# Fitting a helical minibinder to ribosomal protein uS8c

This site poses a problem of mixed chemistry: exposed hydrophobic side chains lie among charged ones, so a binder must cover the former without stranding the latter away from water. The target is uS8c, a protein of the small ribosomal subunit. All structures and binding effects here were computed and would need confirming by experiment.

Target sequence: MSTDTFSNLLTQLRNAVDKGQKTVFLPKTKYSQKIVEILFQERLIDHFEEVCKEGTNDIFLQVALKYKNKKPVFSNLKRISKPGLRIYTRHKDITKVFNGIGITLISTSKGIMTDKNAAKLGLGGELLCSIW

Starting binder, 94 residues: DDEPITEEDEKEIEEAMKEMLEAAKYLGEELPPEEVALIRKYLGKSKKAKRKILKIYRKIKKLKLSPKERAAFYLMAYNYLSFLAKKLEEEEKQ

Predicted complex (target, then binder):
Amino acid sequence: MSTDTFSNLLTQLRNAVDKGQKTVFLPKTKYSQKIVEILFQERLIDHFEEVCKEGTNDIFLQVALKYKNKKPVFSNLKRISKPGLRIYTRHKDITKVFNGIGITLISTSKGIMTDKNAAKLGLGGELLCSIW
Amino acid sequence: DDEPITEEDEKEIEEAMKEMLEAAKYLGEELPPEEVALIRKYLGKSKKAKRKILKIYRKIKKLKLSPKERAAFYLMAYNYLSFLAKKLEEEEKQ
Repeated sequence: MSTDTFSNLLTQLRNAVDKGQKTVFLPKTKYSQKIVEILFQERLIDHFEEVCKEGTNDIFLQVALKYKNKKPVFSNLKRISKPGLRIYTRHKDITKVFNGIGITLISTSKGIMTDKNAAKLGLGGELLCSIW
Repeated sequence: DDEPITEEDEKEIEEAMKEMLEAAKYLGEELPPEEVALIRKYLGKSKKAKRKILKIYRKIKKLKLSPKERAAFYLMAYNYLSFLAKKLEEEEKQ
């Protein structure tokens, strides 16, 4: 996966949240699909669905953003690993320090998951980003 | 809970701040001076804030981490404190 694609995904989400938009359209990829699924499972978005742009084969994820008390449910997306500086961790180290403090996404041998799920499965991996 | 912040605690808080700044340099991250200043203001106003940084810092120190991983954990701690400081600033303006 290109790091530009992942960075673009995070930027699109951050910009939509900063502007207070109710929905955002993300190009569908293996990574965007998995990340949006995680956001839904963690109740950080309201829902999402696949949409096809009329007249093209382009498939997008239409994401309904979630707000509480007129503030976004998540407002900070911070990248950790980047090209040329990949950072790996063991499954239990993140939770020992940051349990209950946001969500950390980890790329494991079984795919992208939260730090909590990685800990349950005993999987370490690459630190992708933090969400608050 | 209501324990006072000792002189030793204050020294440890300054150590933590230095480690976060060094971690940013190690990872090639630029930390905006206004963000760092806001964190220091947040720490100066709140005994609770000082306890939060001490708790996180002490947990990180106990772990056996590679240099890259340790820097990443300190940067994550910085990002969390920055977020909290910004939230407190917003609340004060209301």

At the start, the binder's fourth helix laid A72, F73 and M76 against a hydrophobic patch including target I80, I87, V97 and F98, while N79, Y80 and F83 met target W132. Each round mutated the template, meaning the best design so far. Residues below belong to the binder unless assigned to the target.

## Round 1: K to E at position 59, A to W at 72, M to W at 76

Against the target, this form was predicted to perform far worse than the template, which was kept. No reliable pose emerged. A72 had touched target I87, and M76 had nestled among target I80, I94, F98 and T104, so two tryptophans may have overcrowded the patch. The charge reversal beside target V97 could also have contributed.

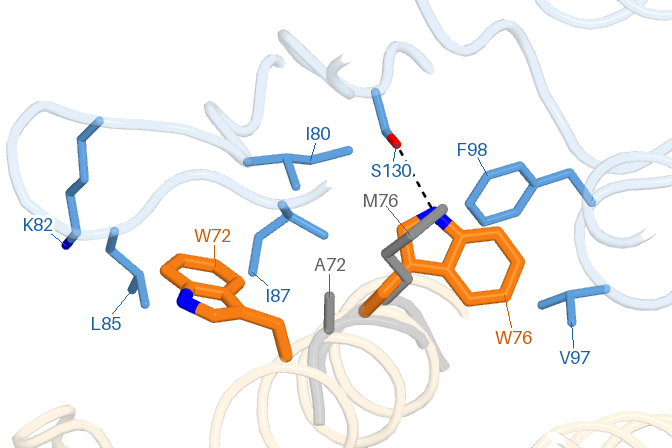
The tryptophans at positions 72 and 76 near target I80, I87 and F98, with old side chains gray, new ones orange and target residues blue. The close-ups each come from a single predicted structure, whose polar contacts are dashed; the discussion ignores those that don't recur across predictions.

## Round 2: K to L at position 68, N to W at 79

With these mutations, predicted binding improved, giving a new template. L68 kept lysine's contact with target L85 and added target I87. W79 met target K78 and W132 as asparagine had, but with a broad aromatic face. Better hydrophobic coverage plausibly outweighed the loss of L27's backbone hydrogen bond to target K82.

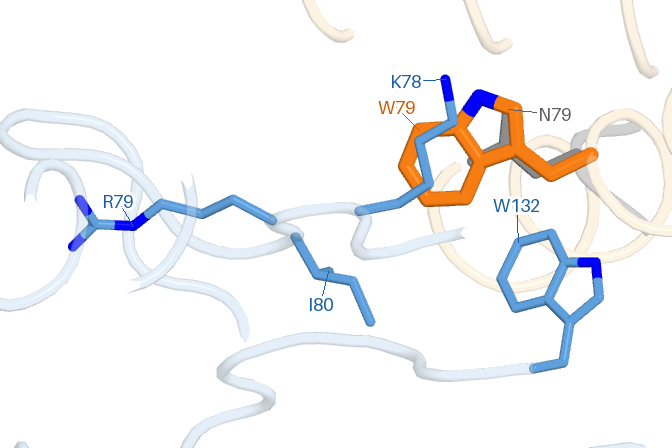
N to W at position 79, beside target K78 and W132.

## Round 3: K to R at position 59, M to I at 76, A to E at 77

Together, these mutations favored modelled binding and were carried forward. The contacts offered little explanation: I76 retained target I80 and F98 but lost target I94, while R59 and E77 only grazed the surface. Elsewhere, F73 exchanged target I94 for T89, and W79 reached target S130.

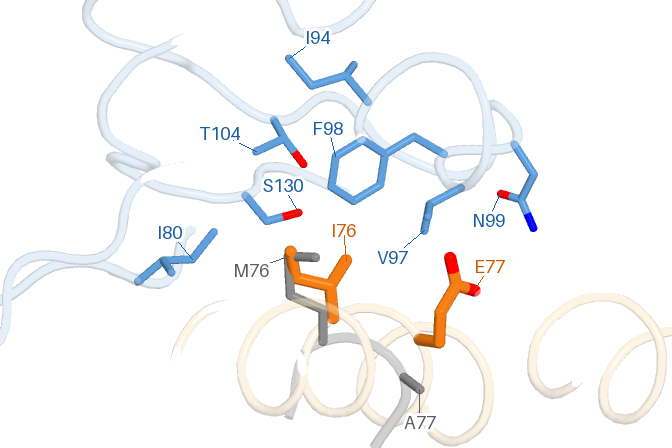
M to I at position 76 and A to E at 77, near target I80, V97 and F98.

## Round 4: L to E at position 63, F to R at 73

This form was predicted to fare far worse than the template. E63 lost leucine's contacts with target D93 and K96. R73 hydrogen-bonded to the backbone of target D93 but gave up phenylalanine's packing, including that against target V97 and F98. One polar bond was probably poor compensation.

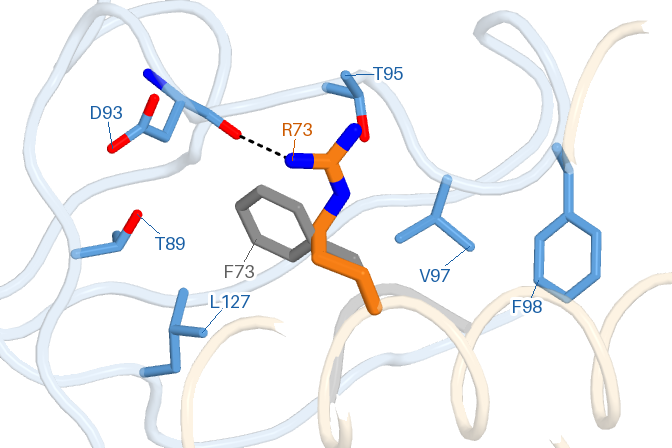
F to R at position 73, near target D93, V97 and F98.

## Round 5: E to W at position 69, F to L at 73

Computed binding suffered greatly, and the template stood. W69 reached target F98 and L127 and removed a negative charge near target D93, but sacrificed the hydrogen bond to target T89. L73 held target V97 and F98 while losing target T89 and D93. Added hydrophobic bulk apparently could not replace the original fit.

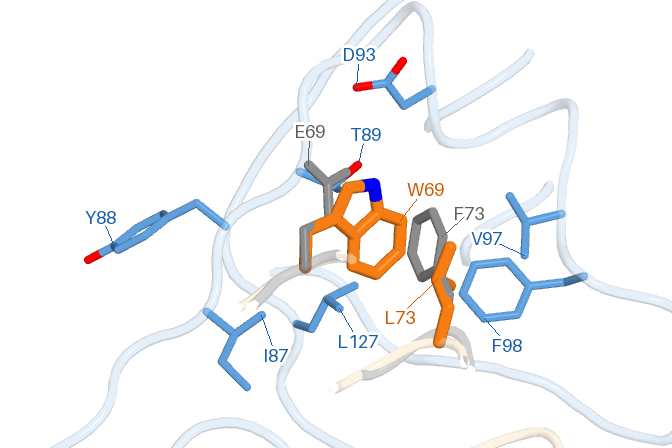
E to W at position 69 and F to L at 73, near target T89, F98 and L127.

## Round 6: A to I at position 72, F to M at 73, F to L at 83

This combination strongly disfavored predicted binding and was dropped. I72 added target I80, and L83 still touched target W132, but M73 lost target T89 and F98. Although unchanged, E69 lost its hydrogen bond to target T89, suggesting that the new shapes had shifted the helix.

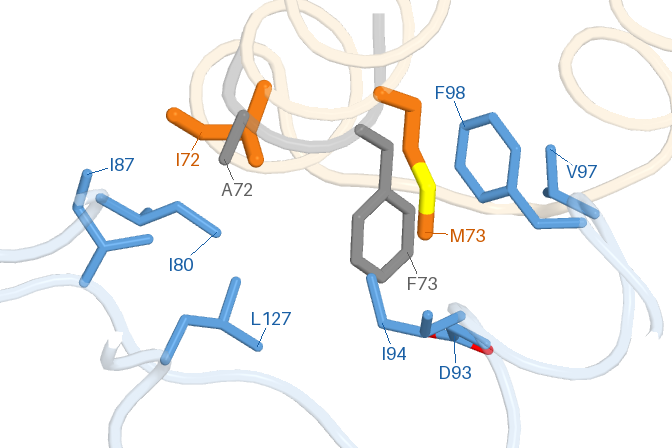
A to I at position 72 and F to M at 73, near target I80, I87 and V97.

## Round 7: I to D at position 76, W to Y at 79, Y to L at 80

The mutant was expected to perform far worse than the template, and it had no dependable pose. Aspartate put a charge where isoleucine had met target I80 and F98, probably a costly burial. The other mutations shrank two side chains contacting target W132 and removed the hydroxyl with which Y80 could bond to target S130.

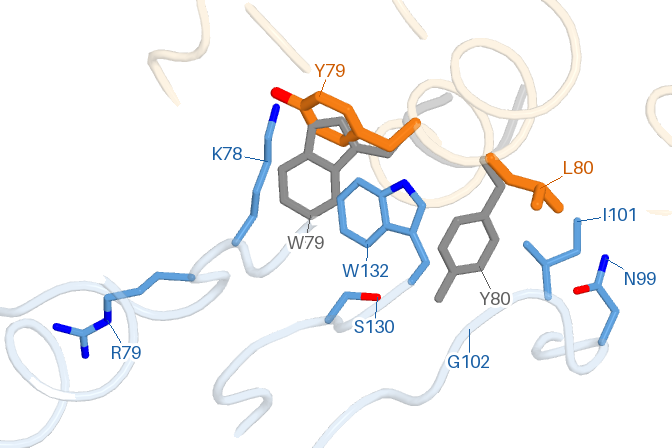
W to Y at position 79 and Y to L at 80, laid onto the earlier pose near target S130 and W132.

## Round 8: R to W at position 59, F to I at 73, E to S at 77

Modelled binding suffered, so the template remained. W59 spread over target D93, K96 and V97, and S77 met target F98. I73, however, touched only target I94 and F98, possibly because a short, branched side chain could not span what the ring had covered.

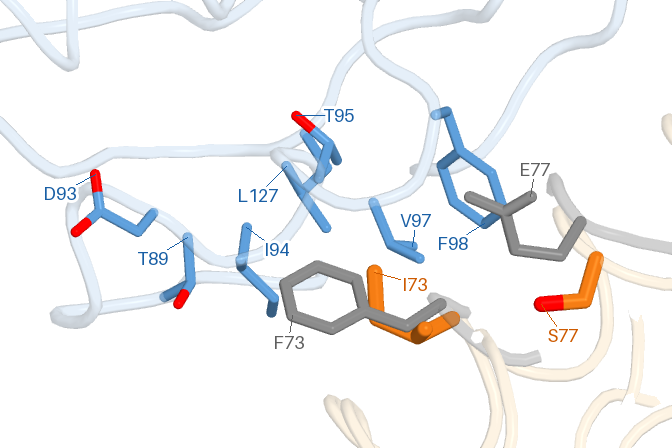
F to I at position 73 and E to S at 77, near target I94 and F98.

## Round 9: L to K at position 63, I to M at 76

This pair favored predicted binding and entered the template. Where leucine had only packed, K63 hydrogen-bonded to target T95 and the backbone of target K92 and I94. Lysine's long, positively charged side chain seemed well suited to backbone carbonyls near acidic target D93. The restored M76 added target V97, so either mutation may have helped.

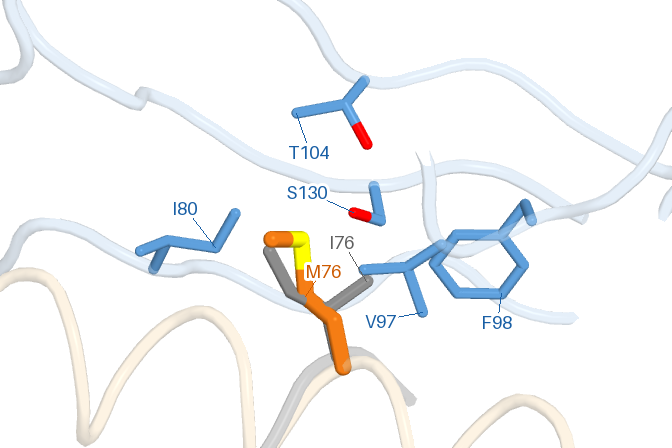
I to M at position 76, among target I80, V97 and F98.

## Round 10: E to R at position 29, W to M at 79, Y to K at 80

This form was computed to do far worse than the template, and no pose could be trusted. Each mutation offered a possible cause. R29 replaced the salt-bridge partner of target K82 with a like charge, M79 removed the ring against target W132, and K80 brought charge to a position facing target F98 and I101.

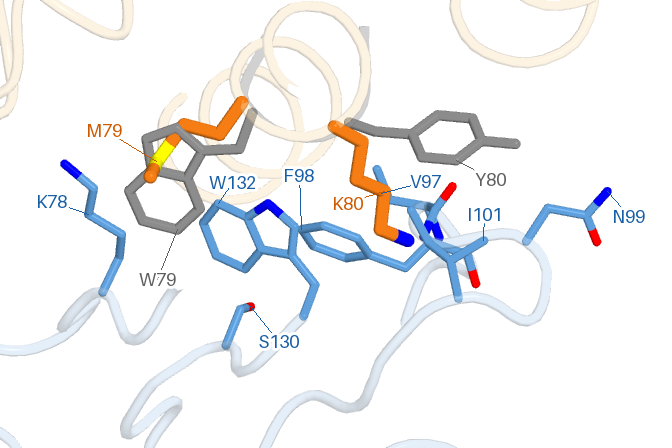
W to M at position 79 and Y to K at 80, laid onto the earlier pose near target F98, I101 and W132.

## Round 11: E to Y at position 29, E to D at 77

Predicted binding declined, and neither mutation was kept. Y29 rested on target K82 and hydrogen-bonded to the backbone of target R79, but the salt bridge was gone. D77 lost only a faint contact with target V97, making the missing ion pair the likelier cause.

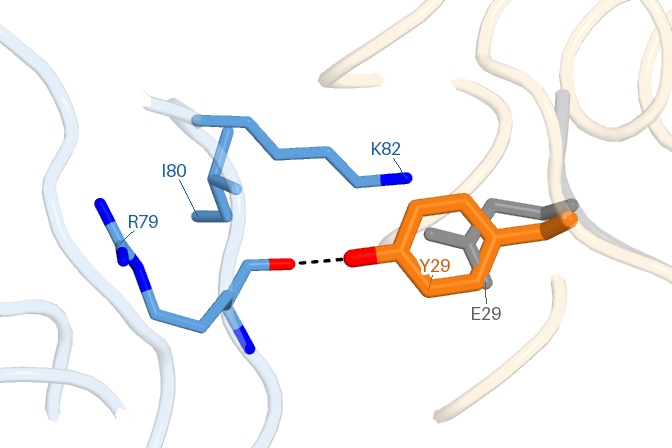
E to Y at position 29, beside target R79 and K82.

## Round 12: E to P at position 29, R to Y at 59, L to Y at 65

These mutations heavily disfavored modelled binding and were discarded. Both tyrosines hydrogen-bonded to target D93, but P29 abandoned target K82, K63 lost its bond to target K92, and E69 lost its bond to target T89. The new interactions seemingly displaced more useful ones.

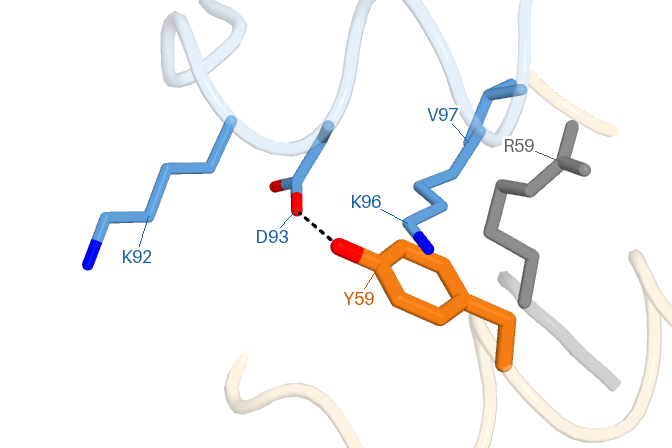
R to Y at position 59 near target D93 and K96, with the old binder laid onto the new pose.

## Round 13: K to N at position 63, F to E at 73, E to R at 90

This variant was predicted to fall far below the template and lacked a credible pose. N63 may have been too short for lysine's hydrogen bonds. E73 put an acid where the ring had met target I94, T95 and L127, and R90 reversed the charge paired with target K71.

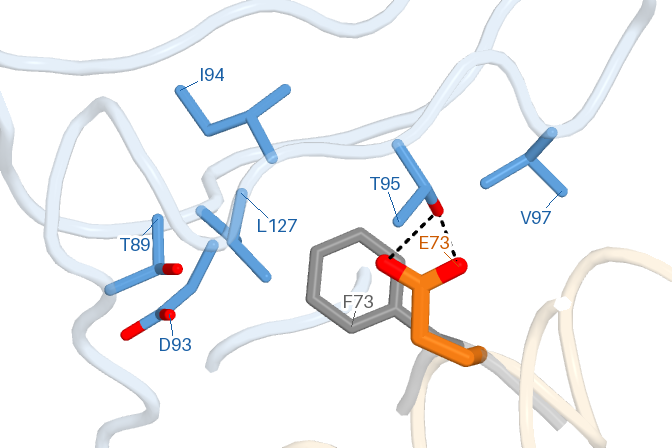
F to E at position 73, near target I94, T95 and L127.

## Round 14: I to A at position 53, R to K at 59, Y to M at 80

Computed binding improved, and this became the template. M80 kept target F98 and I101 and added target V97, while L84 gained target I101. Flexible methionine may have settled better into this patch. It was not tested alone, although position 53 made no lasting contact and K59 merely brushed target T95.

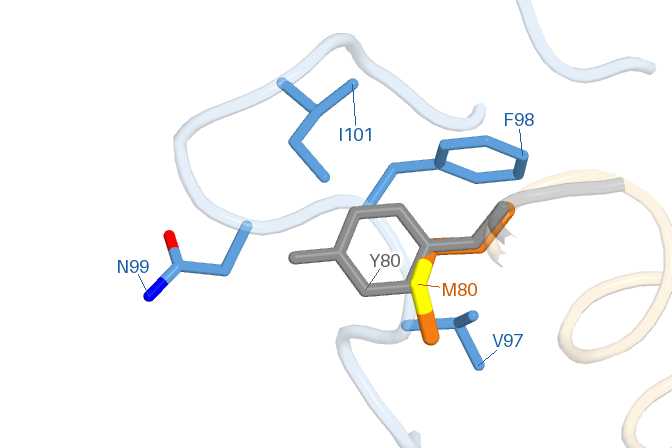
Y to M at position 80, beside target V97, F98 and I101.

## Round 15: K to F at position 63, L to F at 65

These mutations sharply disfavored predicted binding, leaving the template unchanged. Both rings reached target H91, but phenylalanine could not supply K63's hydrogen bonds to target D93, I94 and T95. F73 also lost target T89, T95 and L127, suggesting that the disturbance had spread.

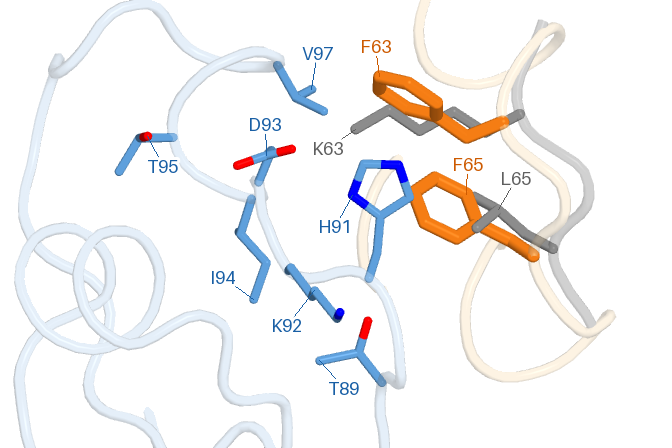
K to F at position 63 and L to F at 65, near target H91, D93 and T95.

## Round 16: E to D at position 29, I to N at 60, W to Y at 79

This form was expected to bind far worse than the template and was set aside. D29 formed salt bridges with target K78 and K82, but N60 barely reached target T95, where isoleucine had packed, and Y79 lost target I80. Reduced hydrophobic packing probably outweighed the added ion pair.

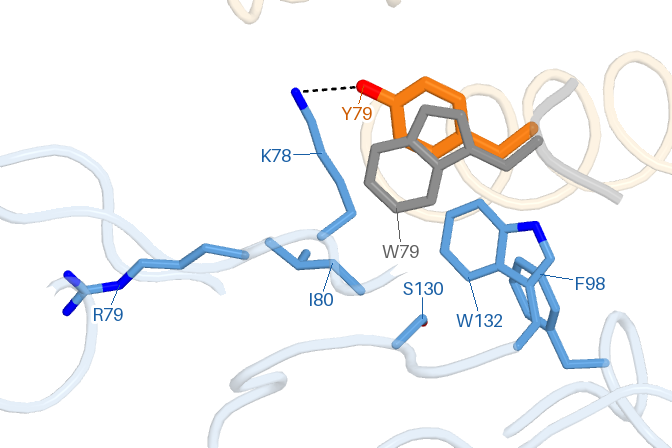
W to Y at position 79, near target K78, I80 and W132.

## What the target wants from a binder

The best design came from round 14 and was predicted to bind far better than the start, with a confidently modelled interface. It differed by A53, K63, L68, E77, W79 and M80.

Final binder: DDEPITEEDEKEIEEAMKEMLEAAKYLGEELPPEEVALIRKYLGKSKKAKRKALKIYRKIKKKKLSPLERAAFYLMEYWMLSFLAKKLEEEEKQ

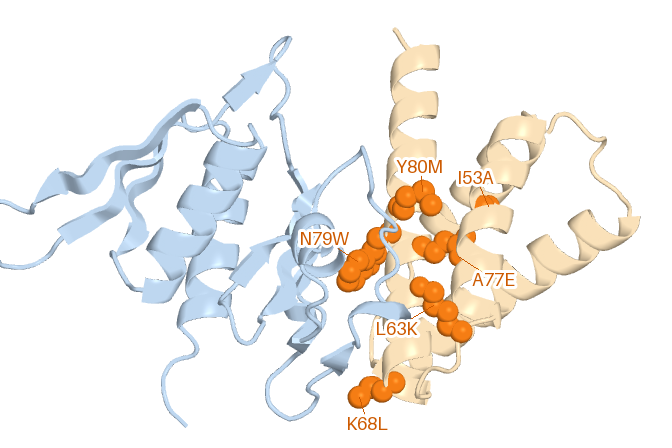
The final complex, with the target pale blue, the binder pale orange and side chains that differ from the start as orange spheres.

Because mutations always came in groups, individual preferences remained inferences. The predictions favored a hydrophobic face on the fourth helix: L68 and a small A72 against target I87, methionine or isoleucine at 76 against target I80, W79 and F83 against target W132, and M80 against target V97, F98 and I101. F73 appeared especially important, since every variant replacing it did worse.

Around that face, the predictions favored specific polar partners: K63 for the target's D93 to T95 stretch, E69 for target T89, and E29 and E90 for target K82 and K71. They argued against charge at 73, 76 or 80, extra bulk at 72 or 76, a smaller residue in place of W79, and trading established polar bonds for aromatic contact.